# Fitting a helical minibinder to an acidic site on a DUF6985 protein

The site on this DUF6985 domain-containing protein from Bacteroidota poses a mixed chemical problem. Its strands offer nonpolar side chains, while the surrounding loops are crowded with glutamate and aspartate. A binder has to cover the greasy surface without stranding those carboxylates away from water or a polar partner.

Target sequence: MIDMISKIVGQLTQDKHFEECWNSELIDIPYFQNKQLKVVFTEAENESYFKLADIALENFMRLSTSDRENHSSKIVENYKQNLVFNYTPRLELKSDNEIWNFVYPTDIILAQNETGEVFVLVECGCEWEEEHGLQLVFKNGQQLTRVSYNDGGLEDE

Starting binder, 64 residues in three helices: SRRERLMAFVIFRRLKAMVEALRNDRGGDDESERQFRAIISFLRFYAPFIRDNPELARLIIELL

Backbone model:
């Protein structure tokens, strides 16, 4: 068995279905109030990418709930855009920060684009879009650059 | 391609999470029906991609 070890989350295990992907154990995620999630490195056997991905993951792990509060308006904008279709349950929000009570993260994914830039993807369920969910994308694990449904997209086309 | 593999992985992991939530639900019929409809809608939304990705399609069949 090849040892794939992240400096941030420790020993990784190769995914049984996607051999290029490597999974962590359940890890406390500060951005989500220490909710335990698995972290996945895509293309983990690419050494140069893996080192950059590990740095991006470290950056993401330093984000706190205060940083999350600064992002709340972007999540609310996604919710409001879904309301246009009148299929979406209305949420009673007293502040933008309450939107996070209706977001259900399931996976943290490290990925790269075609030019080698690294991103952290957060795949979530959410109350206002149960069928297509919510995806948050953090460039270099620091800047929230995309909020969309769960499409695996790193950047807008 | 890298993009297609990432999309396939994201689709599979999200669907797996939805299926596991449905299988673990001990609630009433209304909640189970909502979860099932969400899975069907998800599959319909990604159907063109799944159709063109036989490996993903096989994994989904095994999951379901």
């Amino acid at each position: 068995m090849i040892d794939m070890i992240s400096k941030i989350v420790g020993q990784l295990t190769q995914d049984k279905h996607f051999e290029e992907c490597w999974n962590s154990e359940l890890i406390d995620i500060p951005y989500f109030q220490n909710k335990q999630l698995k972290v996945v490195f895509t293309e983990a056997e690419n050494e140069s990418y893996f080192k950059l991905a590990d740095i991006a993951l470290e950056n993401f792990m330093r984000l706190s709930t205060s940083d999350r509060e600064n992002h709340s308006s972007k999540i609310v904008e996604n919710y409001k855009q879904n309301l246009v279709f009148n299929y979406t349950p209305r949420l009673e929000l007293k502040s933008d920060n309450e939107i996070w009570n209706f977001v259900y993260p399931t996976d943290i994914i490290l990925a790269q684009n075609e030019t080698g830039e690294v991103f952290v993807l957060v795949e979530c369920g959410c109350e206002w879009e149960e069928e297509h969910g919510l995806q948050l994308v953090f460039k270099n694990g620091q800047q929230l650059t995309r909020v969309s449904y769960n499409d695996g997209g790193l950047e807008d086309e | 391609s890298r993009r297609e593999r990432l999309m396939a992985f994201v689709i599979f992991r999200r669907l797996k999470a939805m299926v596991e939530a449905l299988r673990n639900d001990r609630g009433g019929d209304d909640e189970s029906e909502r979860q099932f409809r969400a899975i069907i809608s998800f599959l319909r939304f990604y159907a063109p991609f799944i159709r063109d990705n036989p490996e993903l399609a096989r994994l989904i069949i095994e999951l379901l």

All structures and outcomes here come from computational prediction, and none is a laboratory measurement. Each step makes replacements in the binder and is compared with the best design so far; only improvements are carried forward.

## 1. R5H + V10P

R5H + V10P brings a large predicted loss. In helix 1, R5 pairs with target E19 and E20, and V10 rests against target E123, N150 and G152. The variant cannot be placed reliably, so its contacts are unknown. Proline probably disrupts the helix, though losing the arginine may also matter.

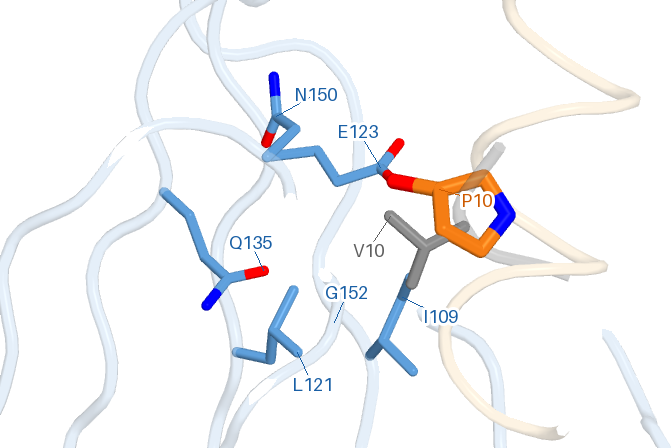
V10P near target E123, N150 and G152, with the old side chain gray, the new one orange and target residues blue. Dashes in these pictures mark polar contacts in a single prediction; the text goes by what most predictions agree on, which may be fewer bonds.

## 2. A38K + L59M

A38K + L59M leaves predicted binding about level. In helix 2, lysine turns alanine's glancing contact into a salt bridge with target E130. In helix 3, methionine lies against target H17 and F18 just as leucine does. The added ion pair may be too exposed to pay.

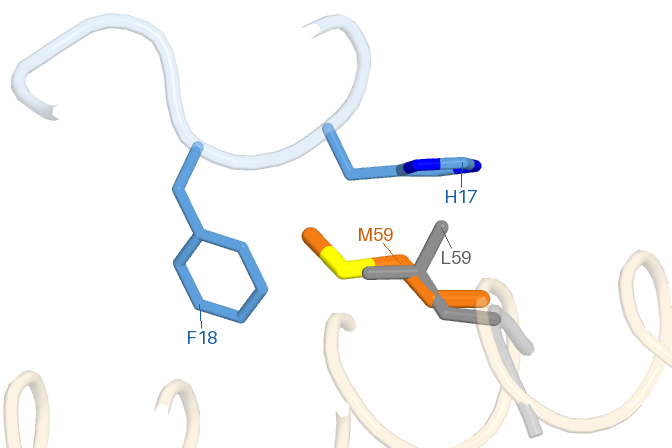
L59M beside target H17 and F18.

## 3. F9R

F9R is predicted to impair binding. The phenylalanine in helix 1 covers target F18, C21, V40 and I109. Arginine reaches target E123 for a salt bridge, but gives up C21 and I109 and sits near the positive target K38. This patch appears to prefer a hydrocarbon side chain.

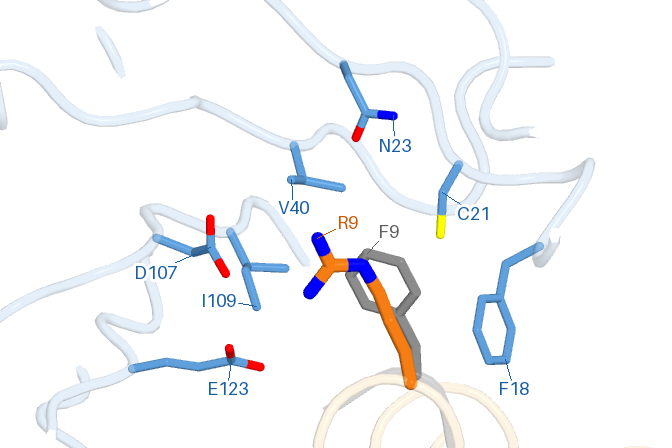
F9R among target F18, C21, V40, I109 and E123.

## 4. A38K + F45H

With A38K + F45H, the prediction hardly moves. This time the lysine only grazes target E130. In helix 2, histidine gives up phenylalanine's contact with target Y149 but stays against target H132 and hydrogen-bonds to it, perhaps an even trade.

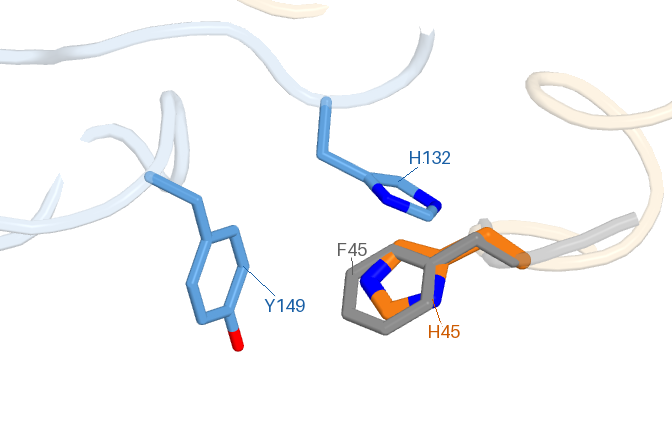
F45H next to target H132 and Y149.

## 5. R2N + F9Y

R2N + F9Y comes out behind in the prediction. At the start of helix 1, asparagine offers a hydrogen bond to target E43 in place of arginine's salt bridges to E43 and E114. Tyrosine keeps the ring's contacts, but binder R13 loses target D15 and N23. Either replacement could be responsible.

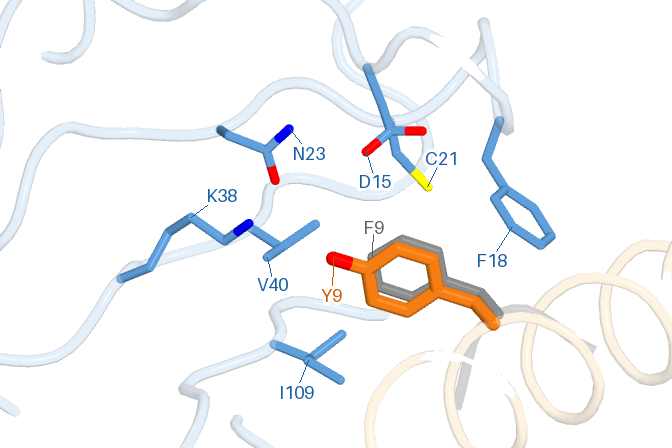
F9Y with target D15, F18, C21, N23, V40 and I109.

## 6. L6I + L59K

The predicted effect of L6I + L59K is neutral. Isoleucine in helix 1 keeps target A111 and G152 but lets go of L154. Lysine still lies along target H17 and F18, presumably through its methylenes, and adds a hydrogen bond to the H17 backbone.

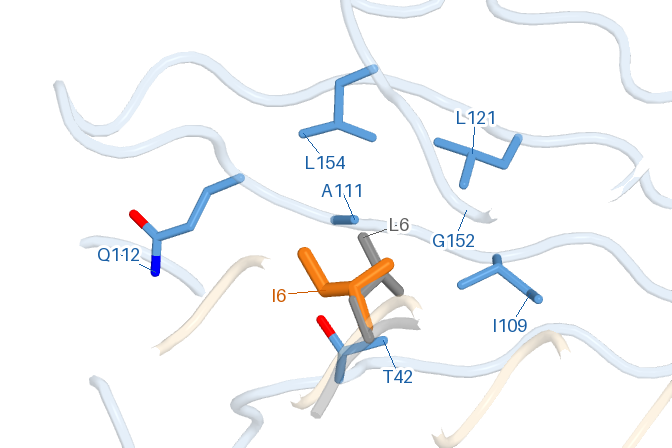
L6I near target A111, G152 and L154.

## 7. A38F + F42V

A38F + F42V makes no appreciable difference to the prediction. The new ring settles against target E130 and E131, while position 42, a helical turn away, only brushes E131 before and after. Moving bulk along helix 2 in this way brings no net benefit.

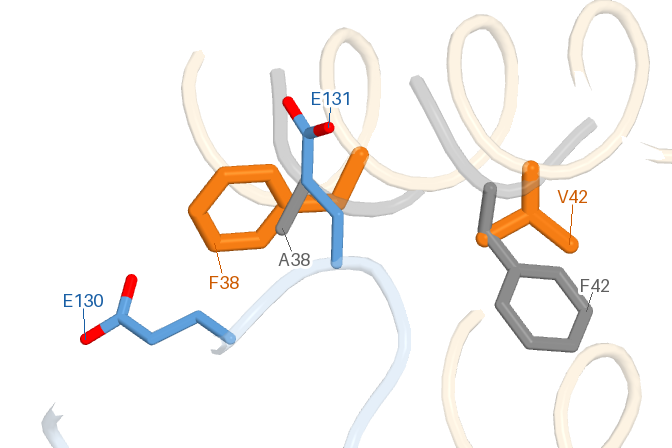
A38F + F42V opposite target E130 and E131.

## 8. R3M

R3M ties with the best design so far in the prediction. Near the start of helix 1, a salt bridge to target E157 gives way to nonpolar contact with target L154. The ion pair seems dispensable, at least when packing takes its place.

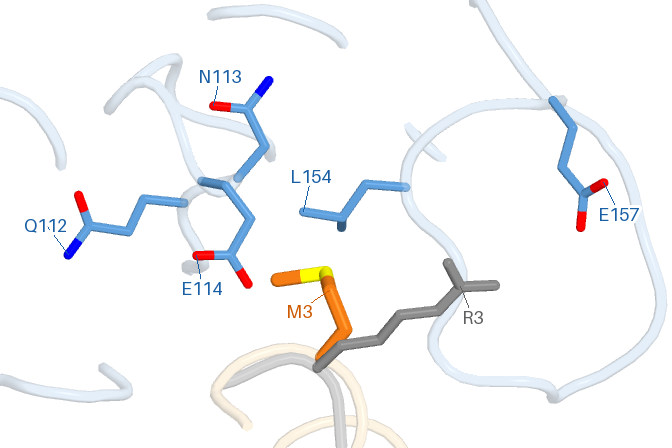
R3M near target L154 and E157.

## 9. R2L + F9Y

For R2L + F9Y, the predicted effect is negative. Leucine touches target E43 but cannot form arginine's salt bridges. Tyrosine again preserves the packing, and binder R13 again parts from target D15 and N23. The repetition suggests that the hydroxyl disturbs its neighbor, but both tyrosine variants also lack R2, so the cause stays open.

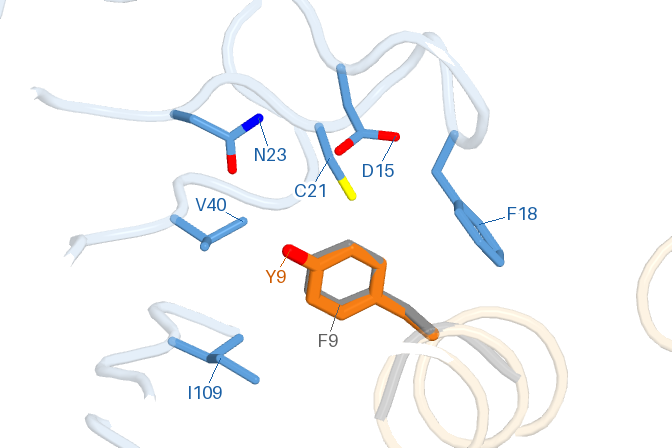
F9Y among target D15, F18, C21, N23, V40 and I109.

## 10. R14Y + A38I

R14Y + A38I yields a predicted gain. In helix 1, R14 leans on target N150 and hydrogen-bonds to it. Tyrosine instead lies across target E123, G125, H132 and G133, hydrogen-bonding to the E130 backbone and, through its own backbone, to E123. Isoleucine fills space against target E130 and E131.

Glycines leave room for a ring to approach the main chain, and the two replacements may together brace this loop, though their shares cannot be separated. Both are carried forward.

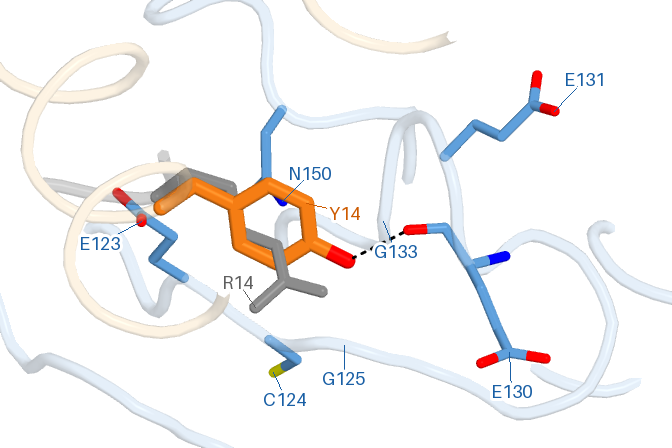
R14Y with target E123, G125, E130, G133 and N150.

## 11. F12L + R34Q

F12L + R34Q gives a predicted loss. The F12 ring in helix 1 sits against target H17 and F18, whereas leucine hardly reaches F18. In helix 2, glutamine forfeits the salt bridge from R34 to target E130. Either loss could account for the result.

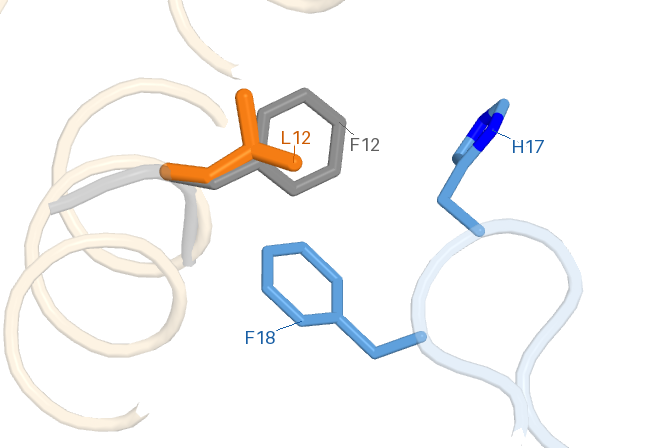
F12L beside target H17 and F18.

## 12. R2Y + L6Y

R2Y + L6Y falls far behind in the prediction. Y2 abandons the salt bridges to target E43 and E114 and hydrogen-bonds to the E155 backbone. Y6 finds hydrogen bonds to target E43 and the Q112 backbone but leaves G152. Further along, binder R5 and A8 lose target F18, suggesting that the added bulk shifts helix 1 out of its seat.

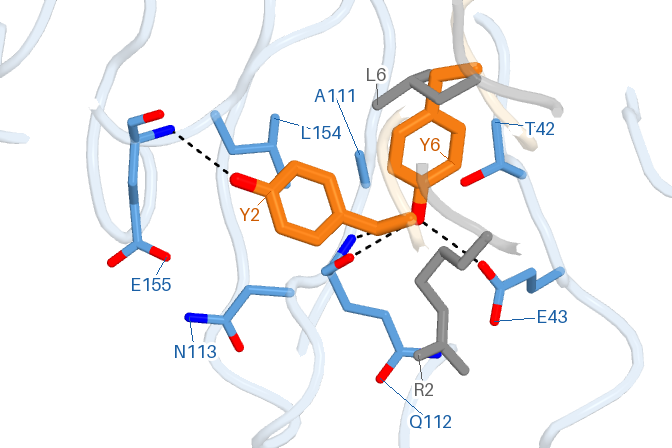
R2Y + L6Y near target E43, A111, Q112, L154 and E155.

## 13. R2K + Y14K

The predicted effect of R2K + Y14K is negative. K2 retains the salt bridge to target E43 but not to E114. K14 only skims target C124, G125 and N150, without tyrosine's packing or hydrogen bonds. Positive charge alone apparently cannot make up for the lost contacts.

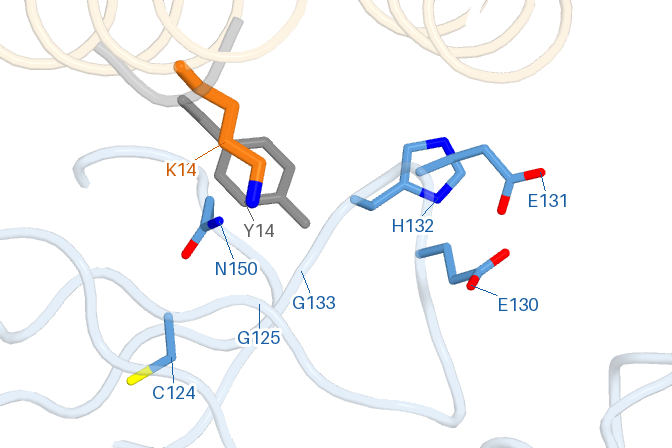
Y14K near target C124, G125, H132, G133 and N150.

## 14. M7K + F9L

M7K + F9L is predicted to improve binding. In helix 1, lysine has only slight contact with target D151, where methionine packs more closely. Leucine keeps target F18, C21 and I109 but releases V40, which binder R13 now touches.

A smaller hydrocarbon may fit the patch more easily, or lysine may suit the acidic surroundings; the contacts do not settle it. Both replacements join the best design so far.

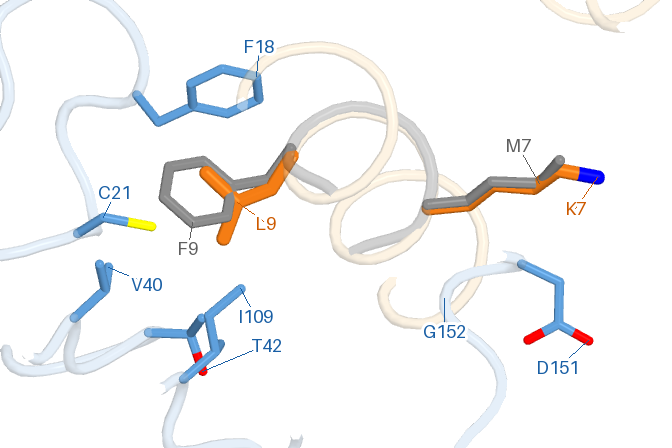
M7K + F9L with target F18, C21, V40, I109 and D151.

## 15. F12Y + Y14R

Predicted binding holds steady with F12Y + Y14R. Y12 keeps the ring against target H17 and F18. R14 leaves the loop around target H132, but packs against E123 and restores its hydrogen bond to N150. Arginine thus seems a workable alternative here, which cautions against crediting step 10 to tyrosine alone.

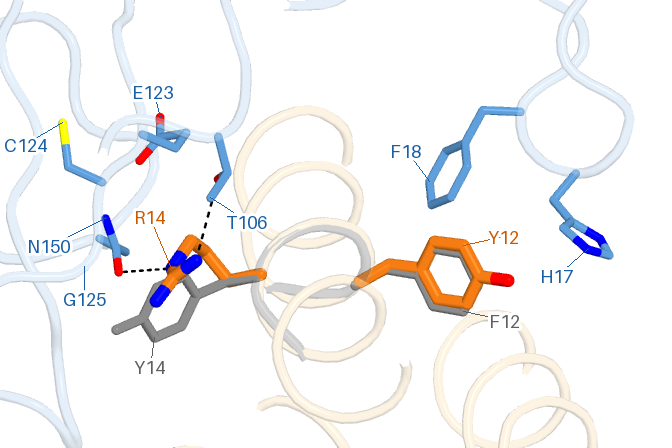
F12Y + Y14R with target H17, F18, E123 and N150.

## 16. F12Y + M18L

F12Y + M18L produces no clear predicted change. Tyrosine again stands in for phenylalanine against target H17 and F18. At binder position 18 in helix 1, methionine and leucine both just graze target E130. Binder Y14 loses target E123 without evident cost.

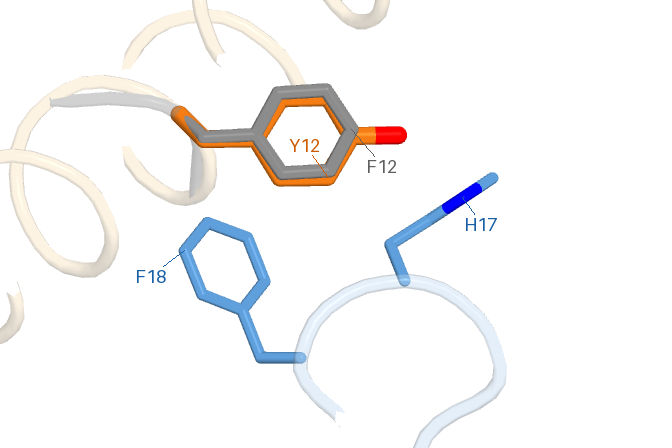
F12Y against target H17 and F18.

## 17. E55R

E55R comes out even in the prediction. The glutamate in helix 3 scarcely meets target H17, while arginine reaches F18 and pairs with E19 and E20. Binder R5, however, loses its packing on target F18 and E20, so the arginines may be competing for one site.

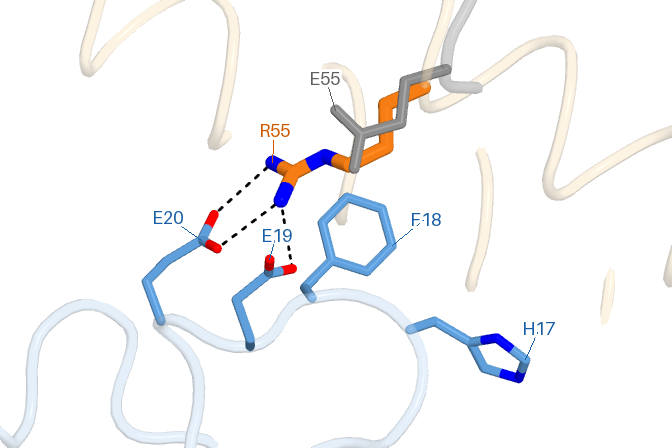
E55R near target H17, F18, E19 and E20.

## 18. Y46W

Y46W comes out ahead in the prediction. In helix 2, tyrosine's hydrogen bond to the target N150 backbone gives way to indole packing against Y149 and D151. Binder Y14 also gains contact with target E131, while R13 loses its hydrogen bond to target N23. The broader ring probably covers this loop better, and as the only replacement it earns the credit. W46 is carried forward.

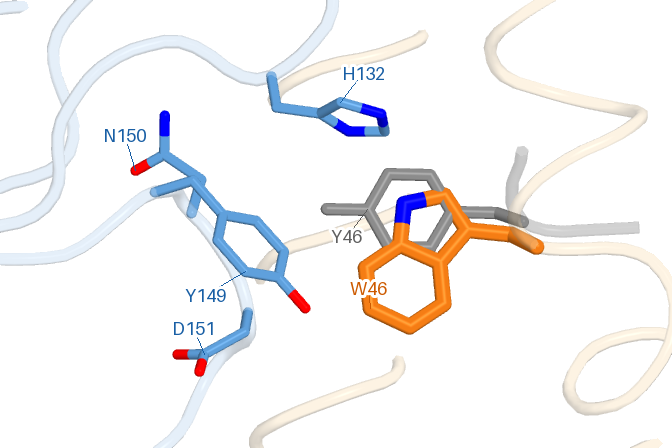
Y46W beside target Y149, N150 and D151.

## 19. R13K + E55R

R13K + E55R has a neutral predicted effect. Lysine in helix 1 keeps the salt bridge to target D107, loses D15 and approaches target K38. R55 again engages target F18, E19 and E20, while binder R5 loses F18 and E20. Contacts seem to be exchanged with no net benefit.

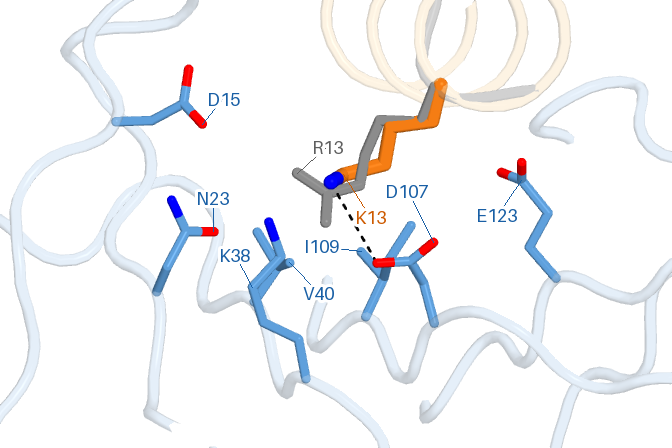
R13K among target D15, K38 and D107.

## The final design

The best design overall comes from step 18 and carries M7K + F9L + R14Y + A38I + Y46W. It shows a large predicted gain over the start, with a confidently modelled interface.

Final sequence: SRRERLKALVIFRYLKAMVEALRNDRGGDDESERQFRIIISFLRFWAPFIRDNPELARLIIELL

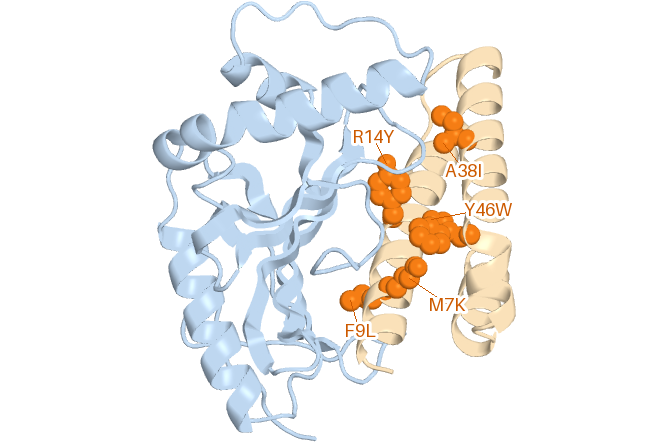
The final complex, with the target pale blue, the binder pale orange and side chains that differ from the start as orange spheres.

## What this target wants

The predictions favor an unbroken helix 1 with compact nonpolar side chains at binder positions 6, 9 and 10, covering target A111, I109 and L121. They also favor an aromatic ring at 12 against target H17 and F18, and tyrosine or arginine at 14. In helix 2, tryptophan at 46 against target Y149 and D151 is the best-isolated gain, and isoleucine at 38 accompanies another.

Around this core, binder R2, R5, R13 and R34 meet the target's carboxylates, with lysine tolerated at 13. Every variant lacking R2 loses in the prediction, although each carries another replacement. Extra salt bridges from 38 or 55 bring no predicted benefit.

The predictions argue against arginine at 9 and, less directly because these come in pairs, against proline at 10, tyrosine at 6 or 9, leucine at 12 and lysine at 14.